# Shaping a nanobody against a ModE family regulator

A binder at this site has to cover oily side chains while satisfying the charged and polar groups beside them, which pay a price for losing contact with water. The target is a ModE family transcriptional regulator from Bacteroidota, possibly a single domain of it, and the site is largely helical. All structures and outcomes here come from computation, and none has been measured.

Target sequence: MKNQMRDILTNGQFRVNGSLWLEGNGTRFFGPGPVELLQRIEETGSINQAAKKMGMSYKKAWEIVNRLNEIVGSPLVVTATGGEKGGGSSISDDAKQLIEWYLSLRERFRKFMEEESLKLTV

Starting nanobody: QVQLQESGGGLVQPGGSLRLSCAASGFYLFFSRMSWVRQAPGEGREWVSSIEALGGTAYYADSVKGRFTIARDNVKNTLYLLMDSLKSDDTAVYYCARSGLMSRRPDSWGQGTQVTVSS

Predicted complex (target, then binder):
Amino acid sequence: MKNQMRDILTNGQFRVNGSLWLEGNGTRFFGPGPVELLQRIEETGSINQAAKKMGMSYKKAWEIVNRLNEIVGSPLVVTATGGEKGGGSSISDDAKQLIEWYLSLRERFRKFMEEESLKLTV
Amino acid sequence: QVQLQESGGGLVQPGGSLRLSCAASGFYLFFSRMSWVRQAPGEGREWVSSIEALGGTAYYADSVKGRFTIARDNVKNTLYLLMDSLKSDDTAVYYCARSGLMSRRPDSWGQGTQVTVSS
Repeated sequence: MKNQMRDILTNGQFRVNGSLWLEGNGTRFFGPGPVELLQRIEETGSINQAAKKMGMSYKKAWEIVNRLNEIVGSPLVVTATGGEKGGGSSISDDAKQLIEWYLSLRERFRKFMEEESLKLTV
Repeated sequence: QVQLQESGGGLVQPGGSLRLSCAASGFYLFFSRMSWVRQAPGEGREWVSSIEALGGTAYYADSVKGRFTIARDNVKNTLYLLMDSLKSDDTAVYYCARSGLMSRRPDSWGQGTQVTVSS
């Protein structure tokens, strides 16, 4: 009986999985999506290009950035407005610091899920 | 828009206690370094205490260590300075100040609240 149950669990390859985000006022505002958006803005220099790579509209990307700026109280995306072709976008030092902090938190969460998954195989 | 409003100052006798409050709007305190700074009549501004962003630790000037406690309430979005064992030298206008996540230079200030310690 006990050996049969153990074999089922072992052969089932069960694991704990999950997602991690921050909420403010009951609304999700920071997590995997916003982090990827900020990283792609830094990579491409363009909110529009970052949005396209993620399959979201420019309007949606702008709404995400705007909400993050409100929560933090300072700009997370900096846009250089020049003449016709002088503009471009990058992320602020505050944004880089927030990303680093979130990724550290996510790594601790991943380790927890790994530890719990090992309990399912014994 | 970032706004800071101090309150809780007043007249108190030596050895007394006060709790100062700084109500914040336009941002969440958790994401900022917050400080208390004071200015006595005819003096420059003197740093009193800071608390780091992102759940970080608190720091205190030697002149207030052990007597003052900085704290924040993230639900009320309010910074506190709990002042015990007050001395006449603590008489000053107390200001609340905000810095960015990792910046040490304040970018926003309140209007201040007067604390007077007099026998």

Numbering runs sequentially along each chain, not by an antibody scheme. Residues belong to the nanobody unless marked as the target's. Each candidate is built on and compared with the baseline, the best design so far.

## R98→Y

Q: What happens when R98 in CDR3 becomes tyrosine?

A: Predicted affinity falls. R98 hydrogen-bonds to the backbone of target V72 and rests against target G73. A rigid ring may be unable to copy arginine's flexible reach, although this candidate's placement is too uncertain to tell. R98 stays.

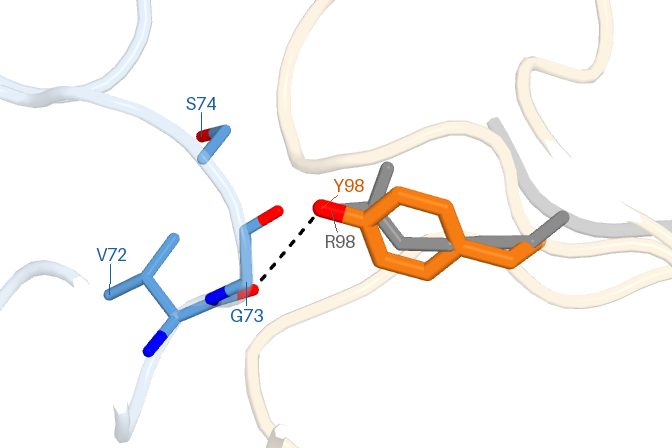
R98→Y near target V72, G73 and S74, with the old side chain gray, the new one orange and target residues blue. The close-ups each come from a single predicted structure, whose polar contacts are dashed; a bond that most other predictions lack is treated as absent in the text.

## L101→N

Q: How does the design fare with polar asparagine in place of L101 in CDR3?

A: It underperforms in silico, so L101 remains. Leucine lies against target D94. Asparagine could in principle hydrogen-bond to that acid, but no reliable binding arrangement emerges, suggesting that leucine's nonpolar bulk matters more.

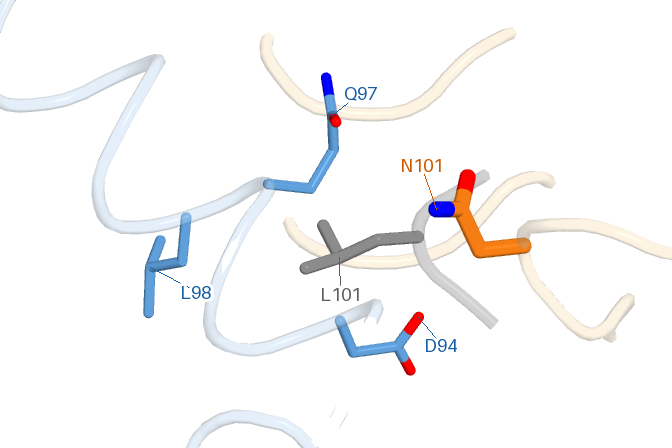
L101→N laid onto the baseline's pose, beside target D94, Q97 and L98.

## F30→M

Q: What comes of exchanging the F30 ring in CDR1 for methionine?

A: The replacement is predicted to be harmful and is dropped. F30 sits against target W101, while the methionine candidate cannot be placed with confidence. A flexible chain probably matches the broad indole less well than a flat ring does.

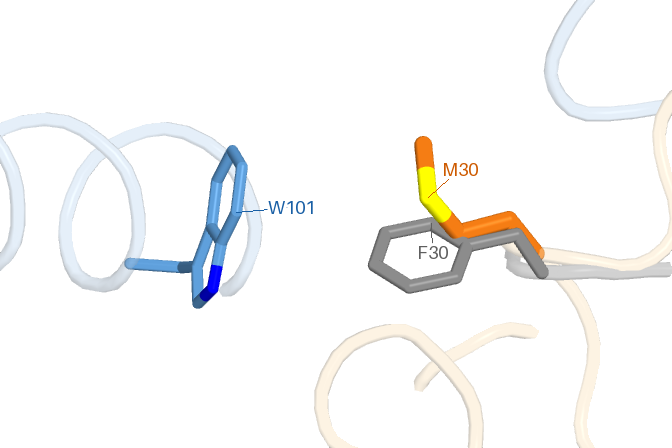
F30→M beside target W101.

## L101→K

Q: What does a positive charge do, introduced as L101→K?

A: Predicted affinity falls sharply. Leucine's contact with target D94 gives way to an unresolved complex. A nearby acid is evidently no guarantee of a useful salt bridge, and the baseline keeps leucine.

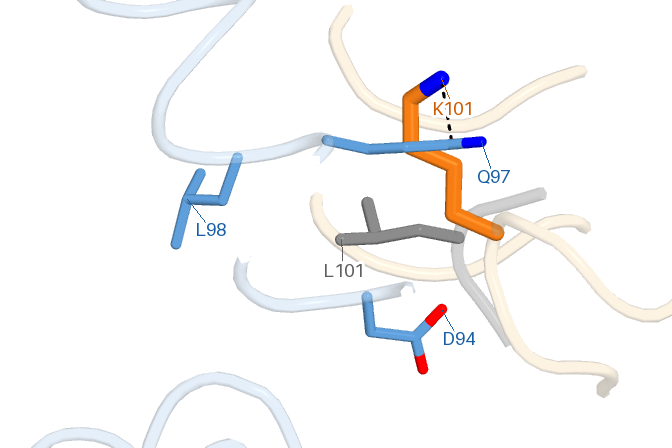
L101→K with target D94, Q97 and L98.

## L29→I, G55→E and R105→E

Q: What follows from changing each CDR at once, with L29→I, G55→E and R105→E?

A: The set is predicted to be harmless but brings no clear gain, and it is not adopted. E55 hydrogen-bonds to target W101, where glycine has no lasting contact. Positions 29 and 105 have no stable target partner before or after. The individual effects cannot be separated here.

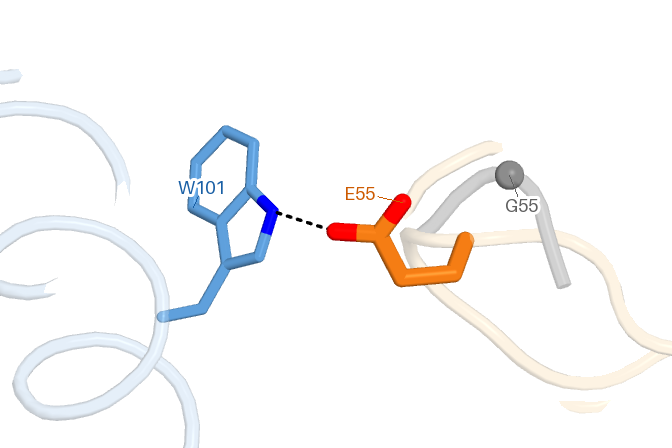
G55→E next to target W101.

## F27→W

Q: How does enlarging F27 in CDR1 to tryptophan affect the design?

A: This candidate outperforms the baseline in silico and takes its place. Phenylalanine only grazes target residues E70 through G73, whereas tryptophan settles against target V72 and G73. The larger ring seems to close a gap, enough to outweigh losing the R98 hydrogen bond to the backbone of target V72.

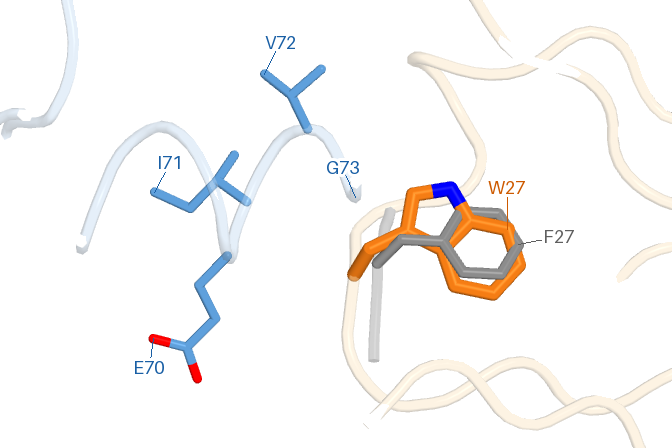
F27→W alongside target E70, I71, V72 and G73.

## W27→Y, L54→F and L101→D

Q: What is the combined effect of W27→Y, L54→F and L101→D?

A: Predicted affinity drops steeply, and the baseline stands. Its W27 meets target V72 and G73, L54 meets target W101, and L101 meets target D94; the candidate has no dependable placement. Repulsion between D101 and target D94 is plausible, but no single replacement can be blamed.

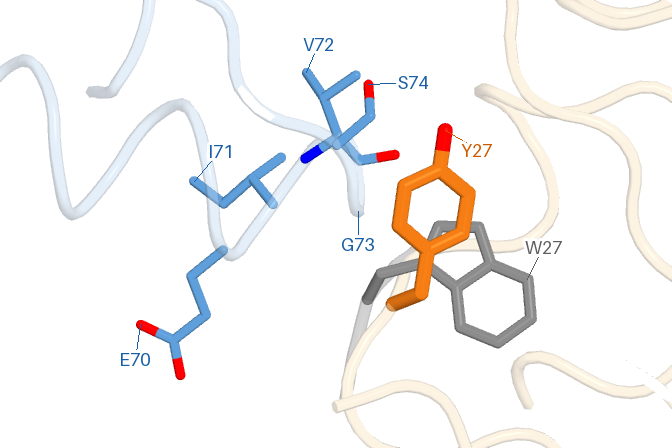
W27→Y superimposed on the baseline's pose, with target E70 through S74.

## G100→H

Q: G100 in CDR3 has no side chain. What if it becomes histidine?

A: Predicted affinity rises, and H100 joins the baseline. Glycine merely brushes target D94. Histidine lies against target S74 and D94 and hydrogen-bonds to the acid, while M102 also gains contact with target D94. A ring with polar nitrogens appears well suited to filling this polar space.

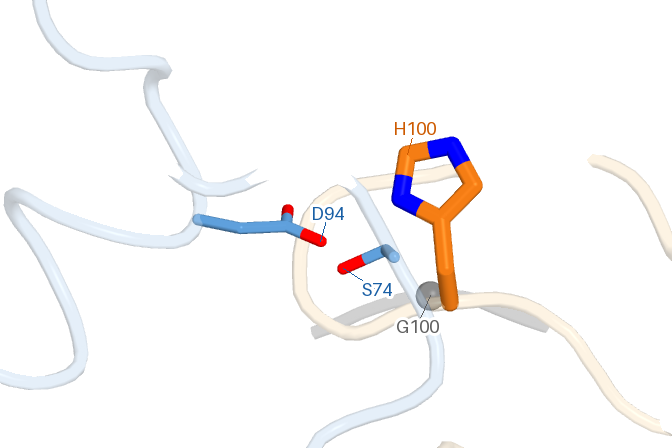
G100→H with target S74 and D94.

## W27→Y

Q: How does W27→Y behave on its own?

A: It underperforms in silico, so W27 stays. Tyrosine keeps contact with target G73 but loses target V72. R98 regains its hydrogen bond to the target V72 backbone and its contact with target G73, apparently without making up for the smaller ring.

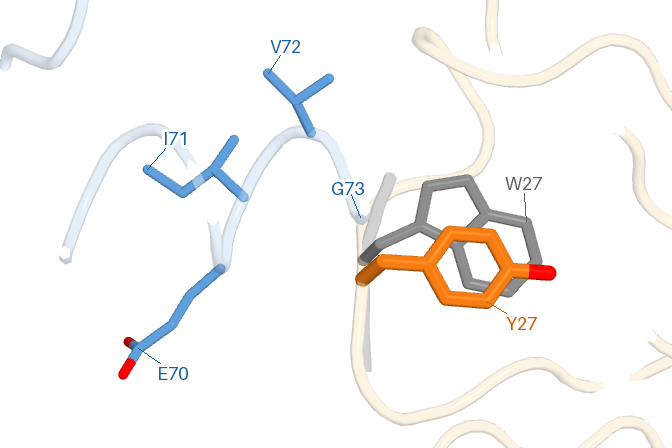
W27→Y beside target E70, I71, V72 and G73.

## W27→N, F31→E and H100→N

Q: What happens when rings give way to smaller polar groups through W27→N, F31→E and H100→N?

A: The combination is predicted to be very harmful and is discarded. In the baseline, F31 nestles among target F29, I71, V72 and L98, a greasy cluster where a carboxylate would probably be costly to bury. The rings that meet target V72, G73, S74 and D94 go too, and the new complex is poorly defined, so the cause may be shared.

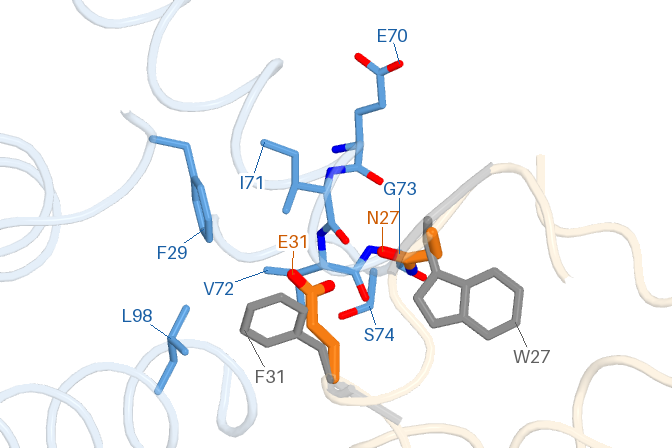
F31→E and W27→N overlaid on the baseline's pose, with target F29, E70 through S74, and L98.

## G55→E

Q: What does G55→E in CDR2 do as a lone replacement?

A: It is predicted to be helpful and is carried forward. Where glycine has no steady partner, glutamate leans on target W101, hydrogen-bonds to it and forms a salt bridge with target R108. That charge pairing is absent from the earlier candidate containing E55. Either its companion replacements or its older baseline could account for the different outcome.

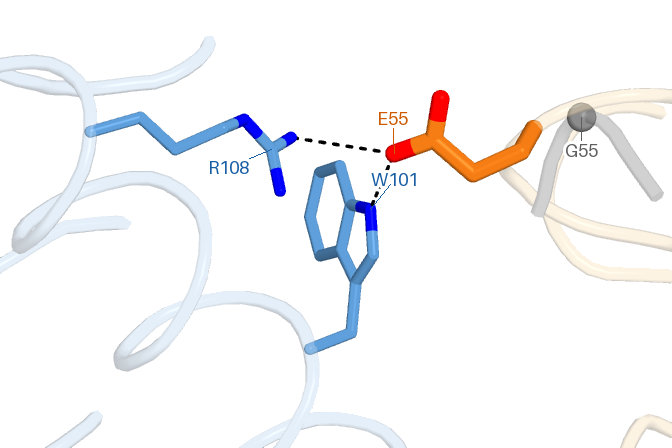
G55→E with target W101 and R108.

## Y28→L, T57→E and R105→T

Q: Where do Y28→L, T57→E and R105→T together leave the design?

A: Predicted affinity is about level, and the baseline is unchanged. Like tyrosine, L28 touches target F29 and I71 and shares a backbone-to-backbone hydrogen bond with the latter. It gives up contact with target G24 and a hydrogen bond to target N25, while L54 gains contact with target L98. Positions 57 and 105 remain unengaged. Gains and losses may cancel.

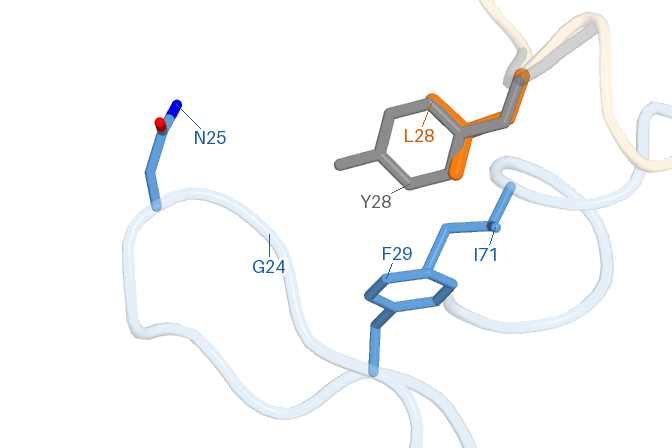
Y28→L among target G24, N25, F29 and I71.

## M102→L

Q: What results from swapping M102 in CDR3 for branched leucine?

A: The candidate underperforms in silico, and M102 is retained. Methionine lies along target D93, D94 and Q97. Leucine preserves the backbone hydrogen bond to target D94 but fits closely against only target D93 and Q97. An unbranched chain may follow this helix surface better.

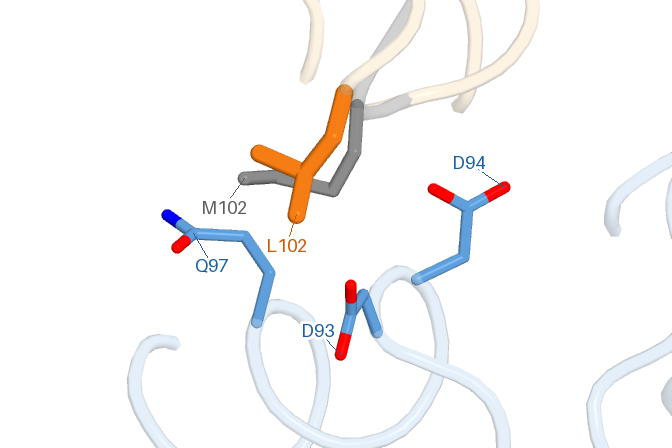
M102→L near target D93, D94 and Q97.

## Y28→L, T57→E and A58→I

Q: How do Y28→L and T57→E fare in the company of A58→I?

A: Predicted affinity rises, and all three enter the baseline. L28 again keeps its hold on target F29 and I71 while losing target G24 and N25, and L54 again reaches target L98. Neither E57 nor I58 contacts the target consistently.

This candidate differs from the earlier L28 one only in carrying I58 and retaining R105, and the contacts do not explain its advantage. An indirect effect on loop shape is one possibility.

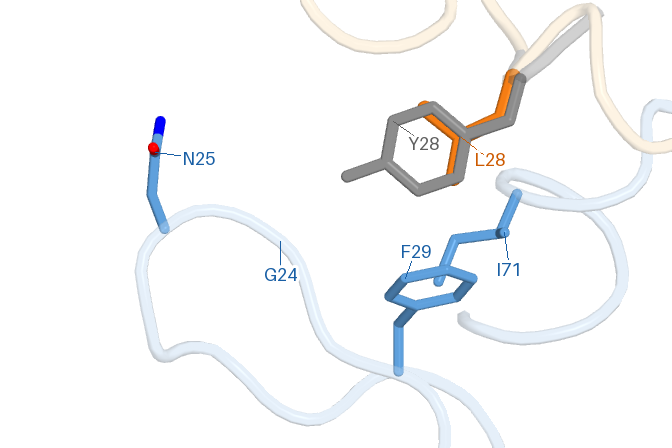
Y28→L with target G24, N25, F29 and I71.

## L101→H

Q: What is the effect of a histidine ring in place of L101?

A: It underperforms in silico by a wide margin and is rejected. In this baseline, leucine spans target D94, Q97 and L98. Histidine keeps only the backbone hydrogen bond to target D94, and neighbouring M102 loses its contacts with target D93 and D94, hydrogen bond included. Together with the asparagine and lysine results, this suggests that nonpolar leucine seats this stretch of CDR3.

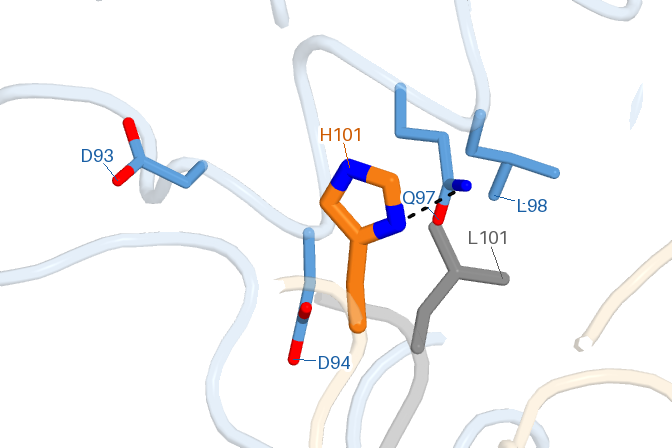
L101→H beside target D93, D94, Q97 and L98.

## F30→Y

Q: F30→Y adds a hydroxyl to the ring. What follows?

A: A large fall in predicted affinity follows, so F30 stays. Tyrosine still meets target W101, but L28 loses target F29, L54 loses target L98, and E55 loses its hydrogen bond to target W101. Accommodating the hydroxyl may shift the surrounding interface.

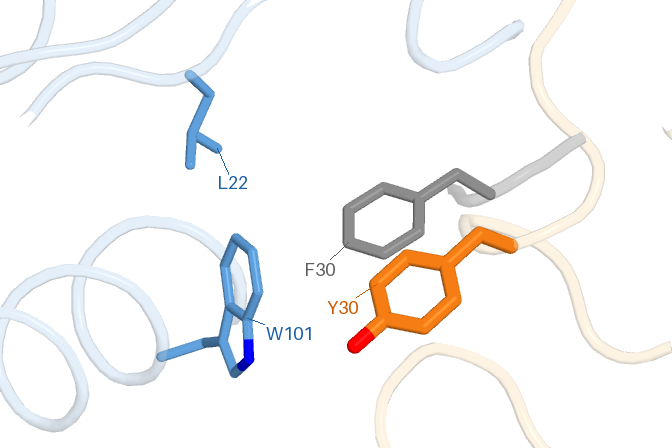
F30→Y with target L22 and W101.

## L54→I

Q: How does the design respond when L54 in CDR2 becomes its isomer, isoleucine?

A: The replacement is predicted to be strongly harmful and is not kept. Leucine bridges target L98 and W101, whereas isoleucine reaches only the latter. E55 also loses both its hydrogen bond and its close fit with target W101. Branching nearer the backbone probably alters how the loop sits.

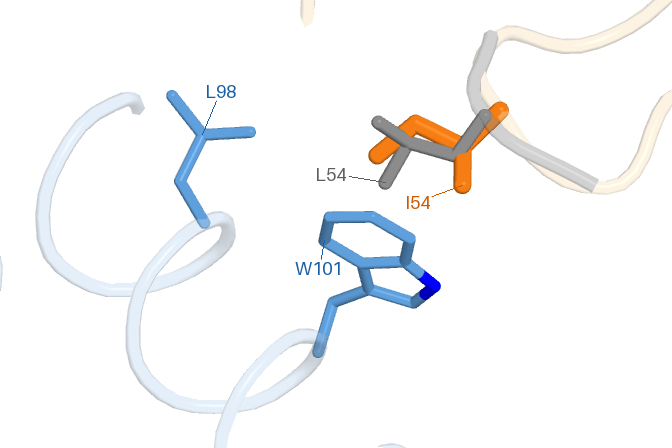
L54→I near target L98 and W101.

## W27→M

Q: What happens with flexible methionine in place of W27?

A: Predicted affinity falls, and tryptophan remains. Methionine only skims target E70 through G73, losing the snug fit against target V72 and G73. R98 recovers its hydrogen bond to the target V72 backbone, but L54 parts from target L98. As with phenylalanine and tyrosine, the smaller side chain seems to cover too little of this surface.

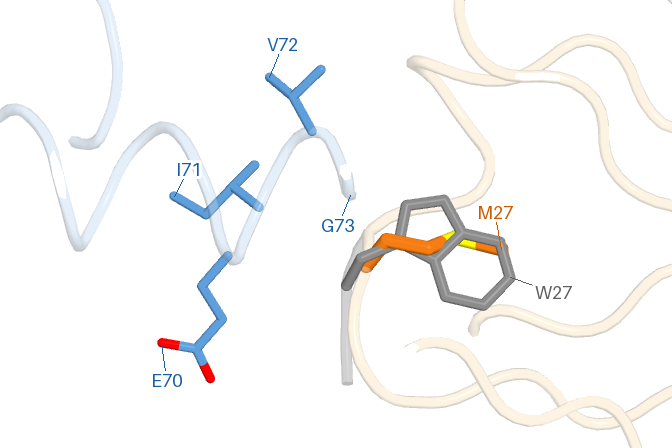
W27→M alongside target E70, I71, V72 and G73.

## The resulting design

The best design is the baseline established by Y28→L, T57→E and A58→I, which also carries F27→W, G100→H and G55→E. It far outperforms the starting nanobody in silico, and its interface is modelled with confidence.

Final nanobody: QVQLQESGGGLVQPGGSLRLSCAASGWLLFFSRMSWVRQAPGEGREWVSSIEALEGEIYYADSVKGRFTIARDNVKNTLYLLMDSLKSDDTAVYYCARSHLMSRRPDSWGQGTQVTVSS

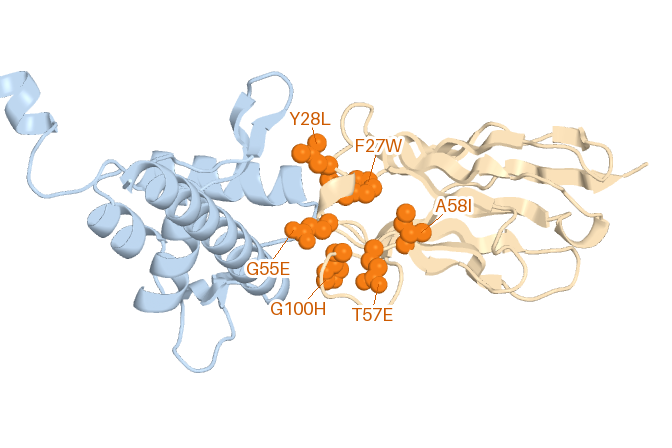
The whole final complex, with the target pale blue, the nanobody pale orange and side chains that differ from the start as orange spheres.

## What this target wants from a binder

In CDR1, the predictions favor broad nonpolar coverage: tryptophan at 27 against target V72 and G73, and phenylalanine at 30 against target W101. F31 occupies the cluster of target F29, I71, V72 and L98, though it is never tested alone. Position 28 bonds to target I71 through its backbone with either leucine or tyrosine.

In CDR2, they favor leucine at 54 across target L98 and W101, followed by glutamate at 55 to pair with target W101 and R108. In CDR3, they favor arginine at 98, which ends up hydrogen-bonded to the backbone of target G73. Around target D94, they favor a hydrogen-bonding histidine at 100, nonpolar leucine at 101 and unbranched methionine at 102.

The predictions argue against polar or charged side chains at 101, smaller ones at 27, methionine at 30 and tyrosine at 98. Even the conservative-looking F30→Y, L54→I and M102→L lower predicted affinity, the first two severely, so exact shape appears to matter here as well as chemical class.